A phenylalanine on a strand was the lone aromatic residue of the binding site on this target, the alpha subunit of integration host factor from Alphaproteobacteria. Beside it lay helices rich in leucine and valine, bordered by charged side chains. The binder was an 84-residue minibinder with three helices.

Target sequence: MASKTITRADLAGAVCRKVGLSHTESAALVELVLDEICNSLVKGEMVKLSSFATFQVRNKSERVGRNPKTGVEAPIPPRRVVTFRAANVLKKRILDTHRVKQKITLTNK

Starting binder: DEELEESAAITEALYRVLKRLLKAVEAEDEDDEDLRRIRKRTKKEAKKEYKRFKKARKKGNKAAIARARRFFASSLLLRLILSQ

Computed backbone of the complex, before any changes:
């Protein structure tokens, strides 16, 4: 059984219901929010979701890797990765509700 | 500067939606101490950030406007996710 995925439409629905914007306005707002977060991460900036989680950009320096198929060593170029770090509040909530909410999955679309 | 004022207008709009969202979820948070604490902290921090944003807008400080916009956007995303 597939986990439930929260979509952009679900977020826009929440804006519409809770804030009272039209469906079109709510969808545009969600796009603005996601674009701002994406743009911040592209710039290498940390995005903190207050007391809940942090998205960080980490720079991975150049190092030597080995091609597992050929055994040939080659440089692995410098790269940037995004990491997710859950705050203690989120970790506790996951543990407390594990049996009840195993089928609910949050995704960023 | 049209780009500056567009950025500031977006930042203002995000703050206003955040305020309305935080007010709308007050009743929903009554039974969940963690959500209540997150809402109260977000409200306090948003008020501080909005004051800084208004000063930054008058001075044309693009970096400070962008910081405020990032804060309001991330706060909105957090509460929308938590409301699911």
């Amino acid at each position: 059984m597939a986990s439930k995925t929260i979509t952009r439409a679900d977020l826009a629905g929440a804006v519409c219901r809770k804030v009272g914007l039209s469906h079109t306005e709510s969808a545009a707002l969600v796009e603005l929010v996601l674009d701002e977060i994406c743009n911040s991460l592209v710039k290498g900036e940390m995005v903190k979701l207050s007391s809940f989680a942090t998205f960080q950009v980490r720079n991975k320096s150049e190092r030597v890797g080995r091609n597992p198929k050929t055994g040939v060593e080659a440089p692995i170029p410098p790269r940037r990765v995004v990491t997710f770090r859950a705050a203690n509040v989120l970790k506790k909530r996951i543990l407390d509700t594990h049996r009840v909410k195993q089928k609910i999955t949050l995704t960023n679309k | 500067d049209e780009e500056l004022e567009e950025s500031a207008a977006i930042t203002e709009a995000l703050y206003r939606v955040l305020k309305r969202l935080l007010k709308a979820v007050e009743a929903e948070d009554e039974d969940d101490e963690d959500l209540r604490r997150i809402r109260k902290r977000t409200k306090k921090e948003a008020k501080k950030e909005y004051k800084r944003f208004k000063k930054a807008r008058k001075k044309g400080n693009k970096a400070a406007i962008a910081r405020a916009r990032r804060f309001f956007a991330s706060s909105l995303l957090l509460r929308l996710i938590l409301s699911q």

All structures were computed rather than measured, and every verdict on binding came from a prediction. Each mutant was built on, and compared with, the best binder so far, called the template.

The Arg20Ser, Leu35Tyr, Ala73Glu mutant seemed, in prediction, to bind far less strongly than the template. No reliable pose emerged. Binder Arg20 had hydrogen-bonded to the backbone of target Val19, and Leu35 had rested on target Arg93. Ala73, in helix 3, had faced target Val33 and Glu36, where a glutamate would plausibly meet charge repulsion.

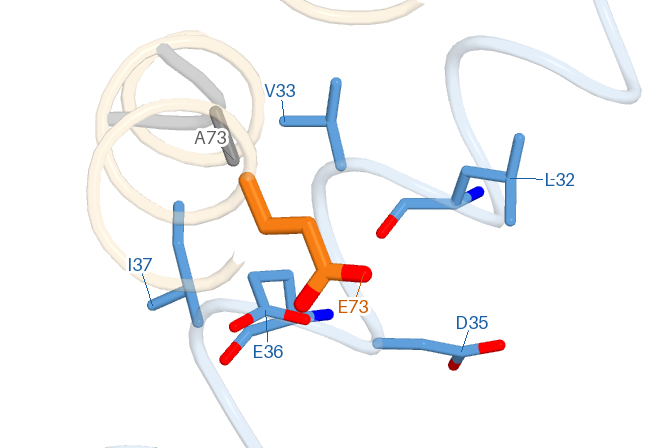
Ala73Glu laid onto the template's pose near target Val33 and Glu36, with the old side chain gray, the new one orange and target residues blue. Each close-up shows one of several predicted models, with close polar atoms joined by dashes; the discussion ignores those that don't recur across predictions.

With Arg37Lys, Ala73Leu, Leu78Arg and Gln84Arg in place, predicted binding was far weaker, again without a dependable pose. Binder Arg37 had made no lasting contact, but Leu78 had lain against target Leu49 and Phe52, a greasy surface poorly suited to a charge. The binder's C-terminal Gln84 had touched target Ile6 and Asp10.

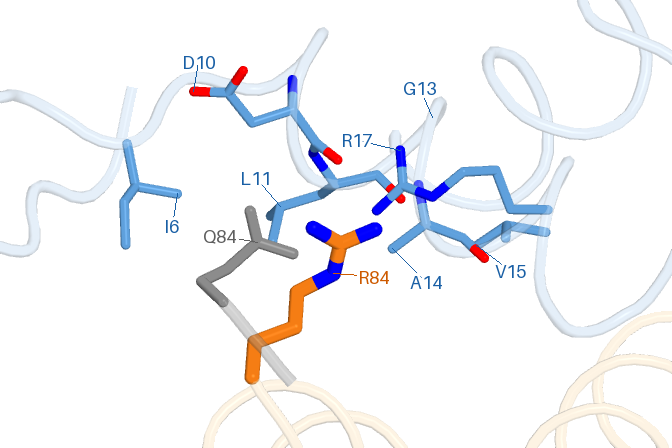
Gln84Arg laid onto the template's pose near target Ile6, Asp10 and Leu11.

For Ala13Tyr, Asn61Asp and Leu78Ser, the computed verdict was a gain, and this mutant became the template. In helix 1, Tyr13 reached target Leu29 and Leu32, which alanine had not, and binder Ile10 and Leu14 joined it on Leu32. Ser78 gave up target Phe52, kept Leu49 and hydrogen-bonded to the backbone of Ser50. Loop position 61 stayed off the interface. The wider hydrophobic patch and the new hydrogen bond were both plausible causes.

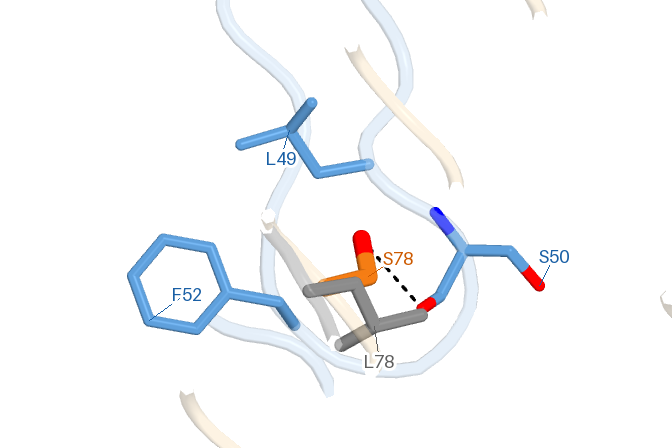
Leu78Ser beside target Leu49, Ser50 and Phe52.

The Ala27Lys, Phe72Leu, Leu76Phe mutant was expected to bind about as well as the template and was not kept. Binder positions 27 and 72 made no lasting contact before or after. Phe76 exchanged target Val33 for Val15, Val19 and Leu29, while binder Leu14 left target Leu32. The ring apparently fitted but brought no net benefit.

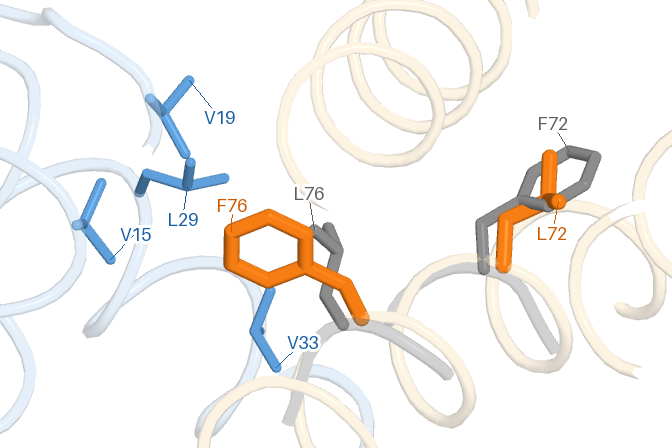
Leu76Phe and Phe72Leu with target Val15, Val19, Leu29 and Val33.

With Val17Ser, Leu35Lys and Ala73Leu, the modelled association deteriorated sharply, and no pose could be trusted. Serine removed hydrophobic surface from a helix 1 position that had covered target Val19 and Leu29. Lysine put a positive charge where leucine had met target Arg93, and Leu73 added bulk facing the target helix.

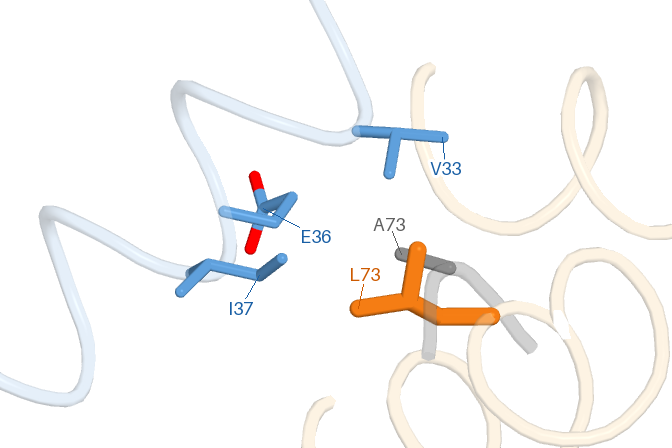
Ala73Leu beside target Val33, Glu36 and Ile37.

Applied to the template, Tyr13Arg, Leu14Phe, Arg69Lys and Leu77Arg strongly disfavored predicted binding, leaving the pose uncertain. Binder Leu77 had sat among target Val33, Leu34 and Leu49, and Tyr13 on Leu29 and Leu32, so both arginines probably faced costly burial. The other mutations altered Leu14's contact with target Leu32 and Arg69's salt bridge to target Glu36.

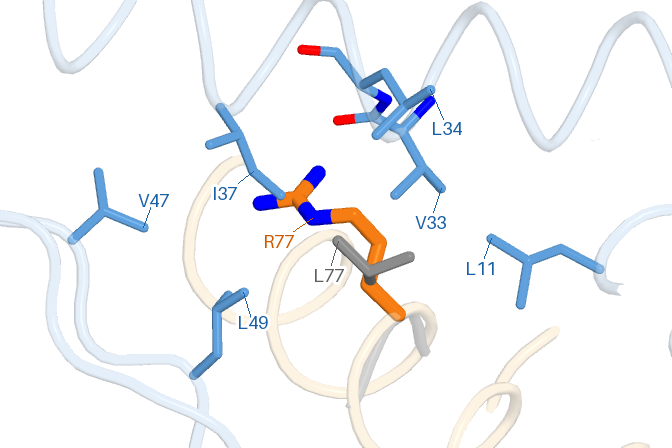
Leu77Arg laid onto the template's pose among target Val33, Leu34 and Leu49.

The Leu21Val, Ala73Val, Leu77Tyr, Gln84Arg mutant appeared in the model to bind much less strongly and had no convincing pose. Valine shortened the side chain that had reached target Lys18 and Val19. In helix 3, positions 73 and 77 both grew against target Val33, which suggested crowding, and Arg84 replaced the glutamine on target Ile6.

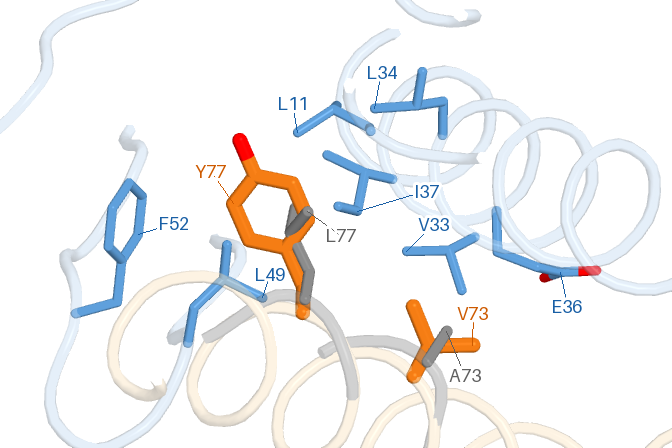
Leu77Tyr and Ala73Val near target Val33, Leu34, Ile37 and Leu49.

With Val17Leu, Val25Trp, Asp34Val and Arg69His in place, computed binding was far weaker and the pose unresolved. Binder Asp34 and Arg69 had formed salt bridges with target Lys92 and Glu36, and their replacements lacked a full charge. Leu17 added bulk over target Val19 and Leu29, as did Trp25 where valine had only grazed target Lys18.

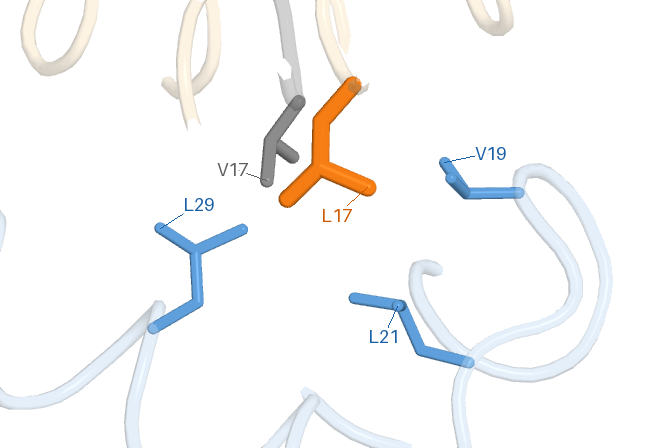
Val17Leu near target Val19, Leu21 and Leu29.

Glu28Asp, Leu80Phe and Leu82Ala drew the verdict of a large predicted loss. Asp28 kept the salt bridge to target Lys18, and Phe80 extended from target Val15 to Leu29, Val30 and Val33. However, Ala82 lost target Ser51, binder Leu21 and Ala24 left target Lys18, and binder Asp32 lost its bridge to target Arg93. The ring may have filled the center at the expense of the edges.

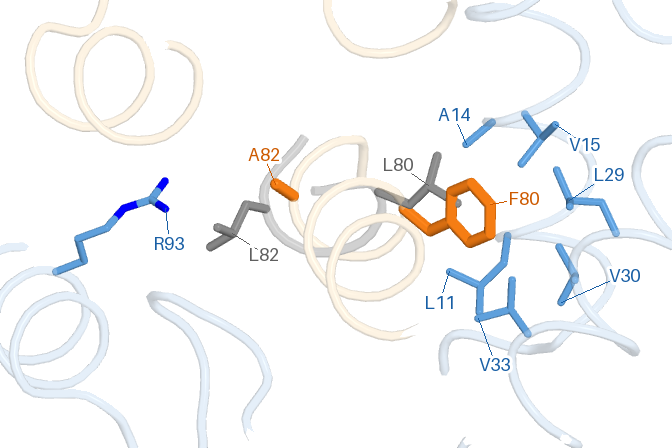
Leu80Phe and Leu82Ala with target Val15, Leu29, Val30, Val33 and Arg93.

The Tyr13Trp, Val17Tyr, Ala73Ile mutant was expected to bind far less avidly and found no credible pose. Binder positions 13 and 17, a helical turn apart, had shared target Leu29, and enlarging both may have overfilled that surface. Isoleucine also added bulk opposite target Val33 and Glu36.

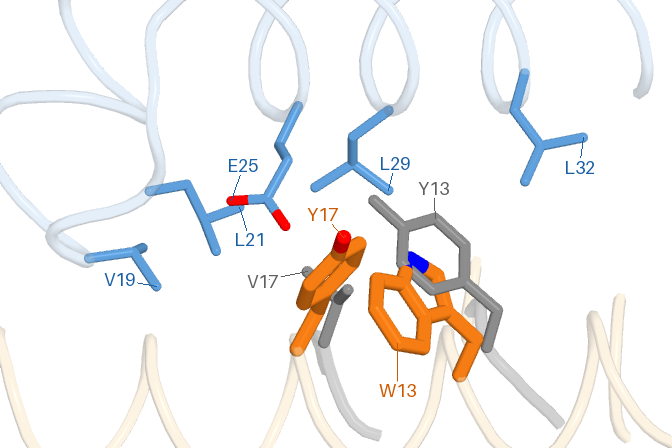
Tyr13Trp and Val17Tyr near target Val19, Leu29 and Leu32.

With Tyr13Phe, Arg20Pro, Arg69Ile and Leu82Ala, the predicted association fell off steeply, with no reliable placement. Phe13 merely removed a hydroxyl from the ring on target Leu29 and Leu32. Proline, though, probably disrupted helix 1 where arginine had bonded to target Val19. Ile69 could not form a salt bridge with target Glu36, and Ala82 shortened the side chain on target Ser51.

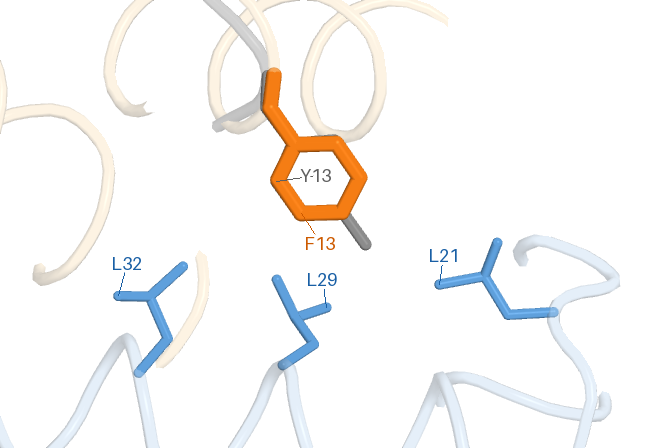
Tyr13Phe laid onto the template's pose near target Leu21, Leu29 and Leu32.

On the same template, Ser74Ile, Leu76Phe, Ser78Leu and Ile81Leu disfavored predicted binding. Ile74 pressed on target Ile37, Val47 and Leu49, which serine had only brushed, and Phe76 again reached Val15, Val19 and Leu29. Leu78 regained target Phe52 but lost the hydrogen bond to Ser50, while position 81 shifted from Phe52 to Ile6. Binder Leu77 lost target Leu49, so the added bulk may have displaced existing packing.

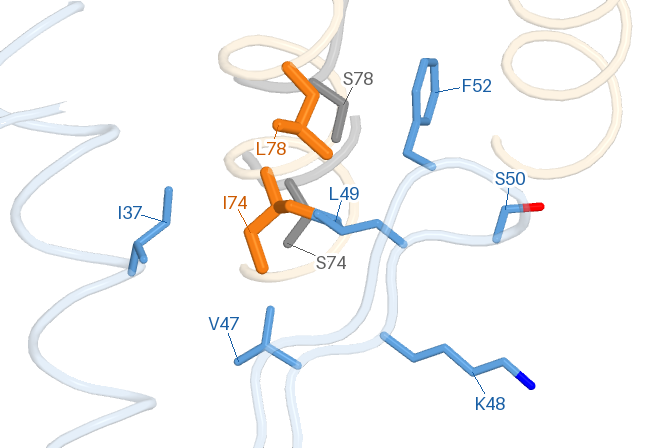
Ser78Leu and Ser74Ile with target Ile37, Val47, Leu49, Ser50 and Phe52.

The Ala24Gln, Arg70Asn, Ser78Ala mutant seemed in prediction to bind about as strongly as the template, which stayed in place. Gln24 still touched target Lys18. Asn70 gave up a salt bridge to target Glu45 and hydrogen-bonded to Ser40. Ala78 lay on target Leu49 and Phe52 without bonding to Ser50, suggesting that small size might matter more here than the hydroxyl.

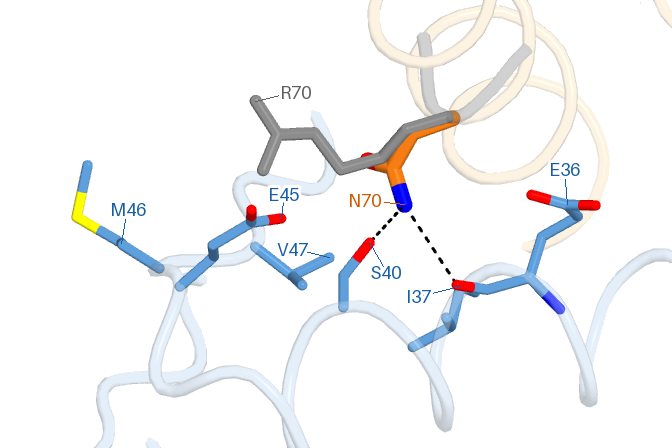
Arg70Asn near target Ser40, Glu45 and Val47.

With Ile10Asn, Val25Asn, Ala73Val and Leu77Phe in place, modelled binding was far weaker. Asn10 lost target Leu32, and position 25 still only skimmed target Lys18. Val73 added target Ile37, and Phe77 added Ile37 and Phe52, but the binder's Asp32, Ser78 and Gln84 lost contacts with target Arg93, Leu49 and Ile6, respectively. The larger side chains may have shifted helix 3.

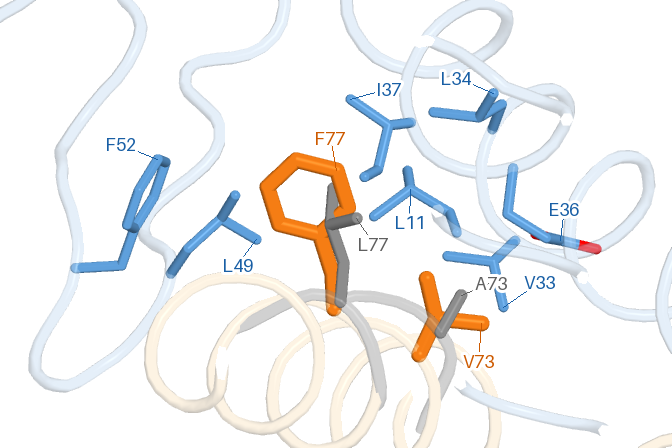
Leu77Phe and Ala73Val against target Val33, Leu34, Ile37, Leu49 and Phe52.

For Thr11Ala, Lys43Ala, Arg70His and Ile81Leu, the computed verdict was a gain, making this mutant the template. His70 traded the salt bridge to target Glu45 for a hydrogen bond to Ser40 and contact with Val47. Leu81 kept target Phe52 and added Leu11, which binder Gln84 now also touched. Neither new alanine made lasting contact, though alanine favors helices. Leu81 had also appeared in a mutant predicted to be weaker, so it could not be credited alone.

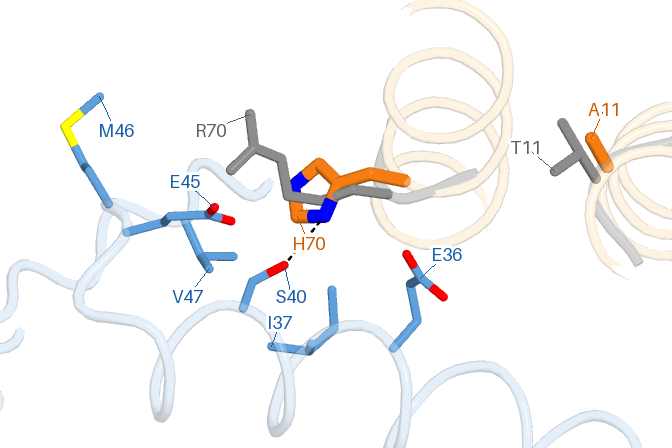
Arg70His and Thr11Ala, with target Ser40, Glu45 and Val47.

The Leu21Met, Leu81Tyr, Gln84Leu mutant was expected to bind far less avidly than this new template. Met21 still met target Lys18 and Val19, and Tyr81 still met Leu11 and Phe52. Leu84 only grazed target Ile6 and Leu11, where glutamine had made firm contact. These small contact changes did not explain so large a loss.

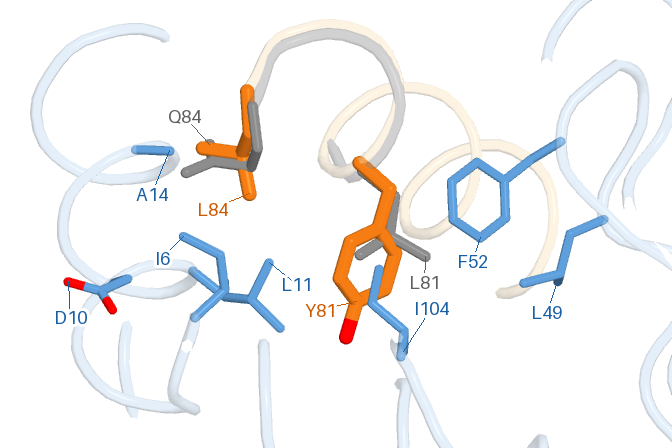
Leu81Tyr and Gln84Leu near target Ile6, Leu11 and Phe52.

With Ile38Val, Ala73Gln and Gln84Arg, the predicted association deteriorated greatly. Val38, in helix 2, kept target Ser51 and added Val89, and Gln73 stayed on target Val33 and Glu36. Arg84 left target Ile6 and Leu11 and drifted toward the like-charged Arg17 and Lys18. Binder Ile10 and Tyr13 lost their hold on the target helix, perhaps because the glutamine wedged the two proteins apart.

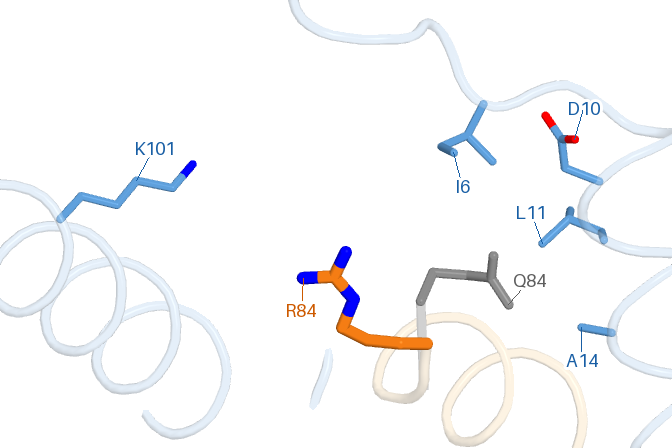
Gln84Arg with target Ile6, Asp10 and Leu11.

The best design therefore carried Thr11Ala, Ala13Tyr, Lys43Ala, Asn61Asp, Arg70His, Leu78Ser and Ile81Leu. It was predicted to bind far better than the starting binder, with a confidently modelled interface.

Final binder: DEELEESAAIAEYLYRVLKRLLKAVEAEDEDDEDLRRIRKRTAKEAKKEYKRFKKARKKGDKAAIARARHFFASSLLSRLLLSQ

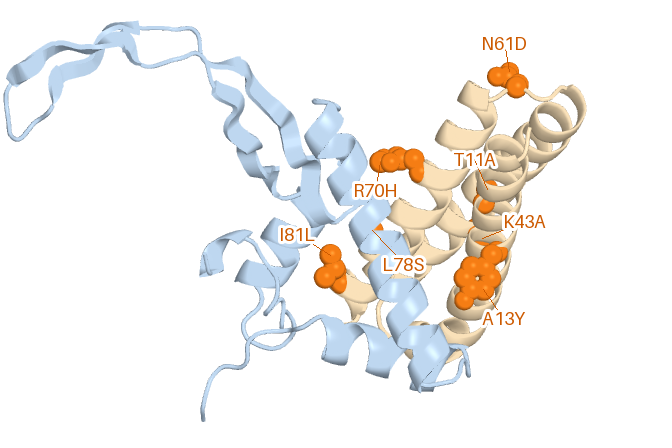
The final complex, with the target pale blue, the binder pale orange and side chains that differ from the start as orange spheres.

The predictions favored close hydrophobic packing from helices 1 and 3, although no mutation was tested alone. Binder Ile10, Tyr13, Leu14 and Val17 together covered target Val19, Leu29 and Leu32. Leucines at binder positions 76, 77, 80, 81 and 82 covered target Leu11, Val15, Val33, Leu34, Leu49 and Phe52. Position 78 did best when small, and position 70 accepted a hydrogen-bonding partner for target Ser40. At the rim, the favored designs kept acidic binder residues opposite target Lys18, Lys92 and Arg93, arginine at binder position 69 opposite target Glu36, and binder Arg20 on the backbone of target Val19.

The predictions also argued for keeping alanine at binder position 73, since every mutant with a larger residue there fared far worse. So did every mutant that replaced binder Val17, Leu77 or Gln84. They spoke against placing charges on the hydrophobic surface, and against enlarging side chains merely to add contacts, which often coincided with losses elsewhere in the interface.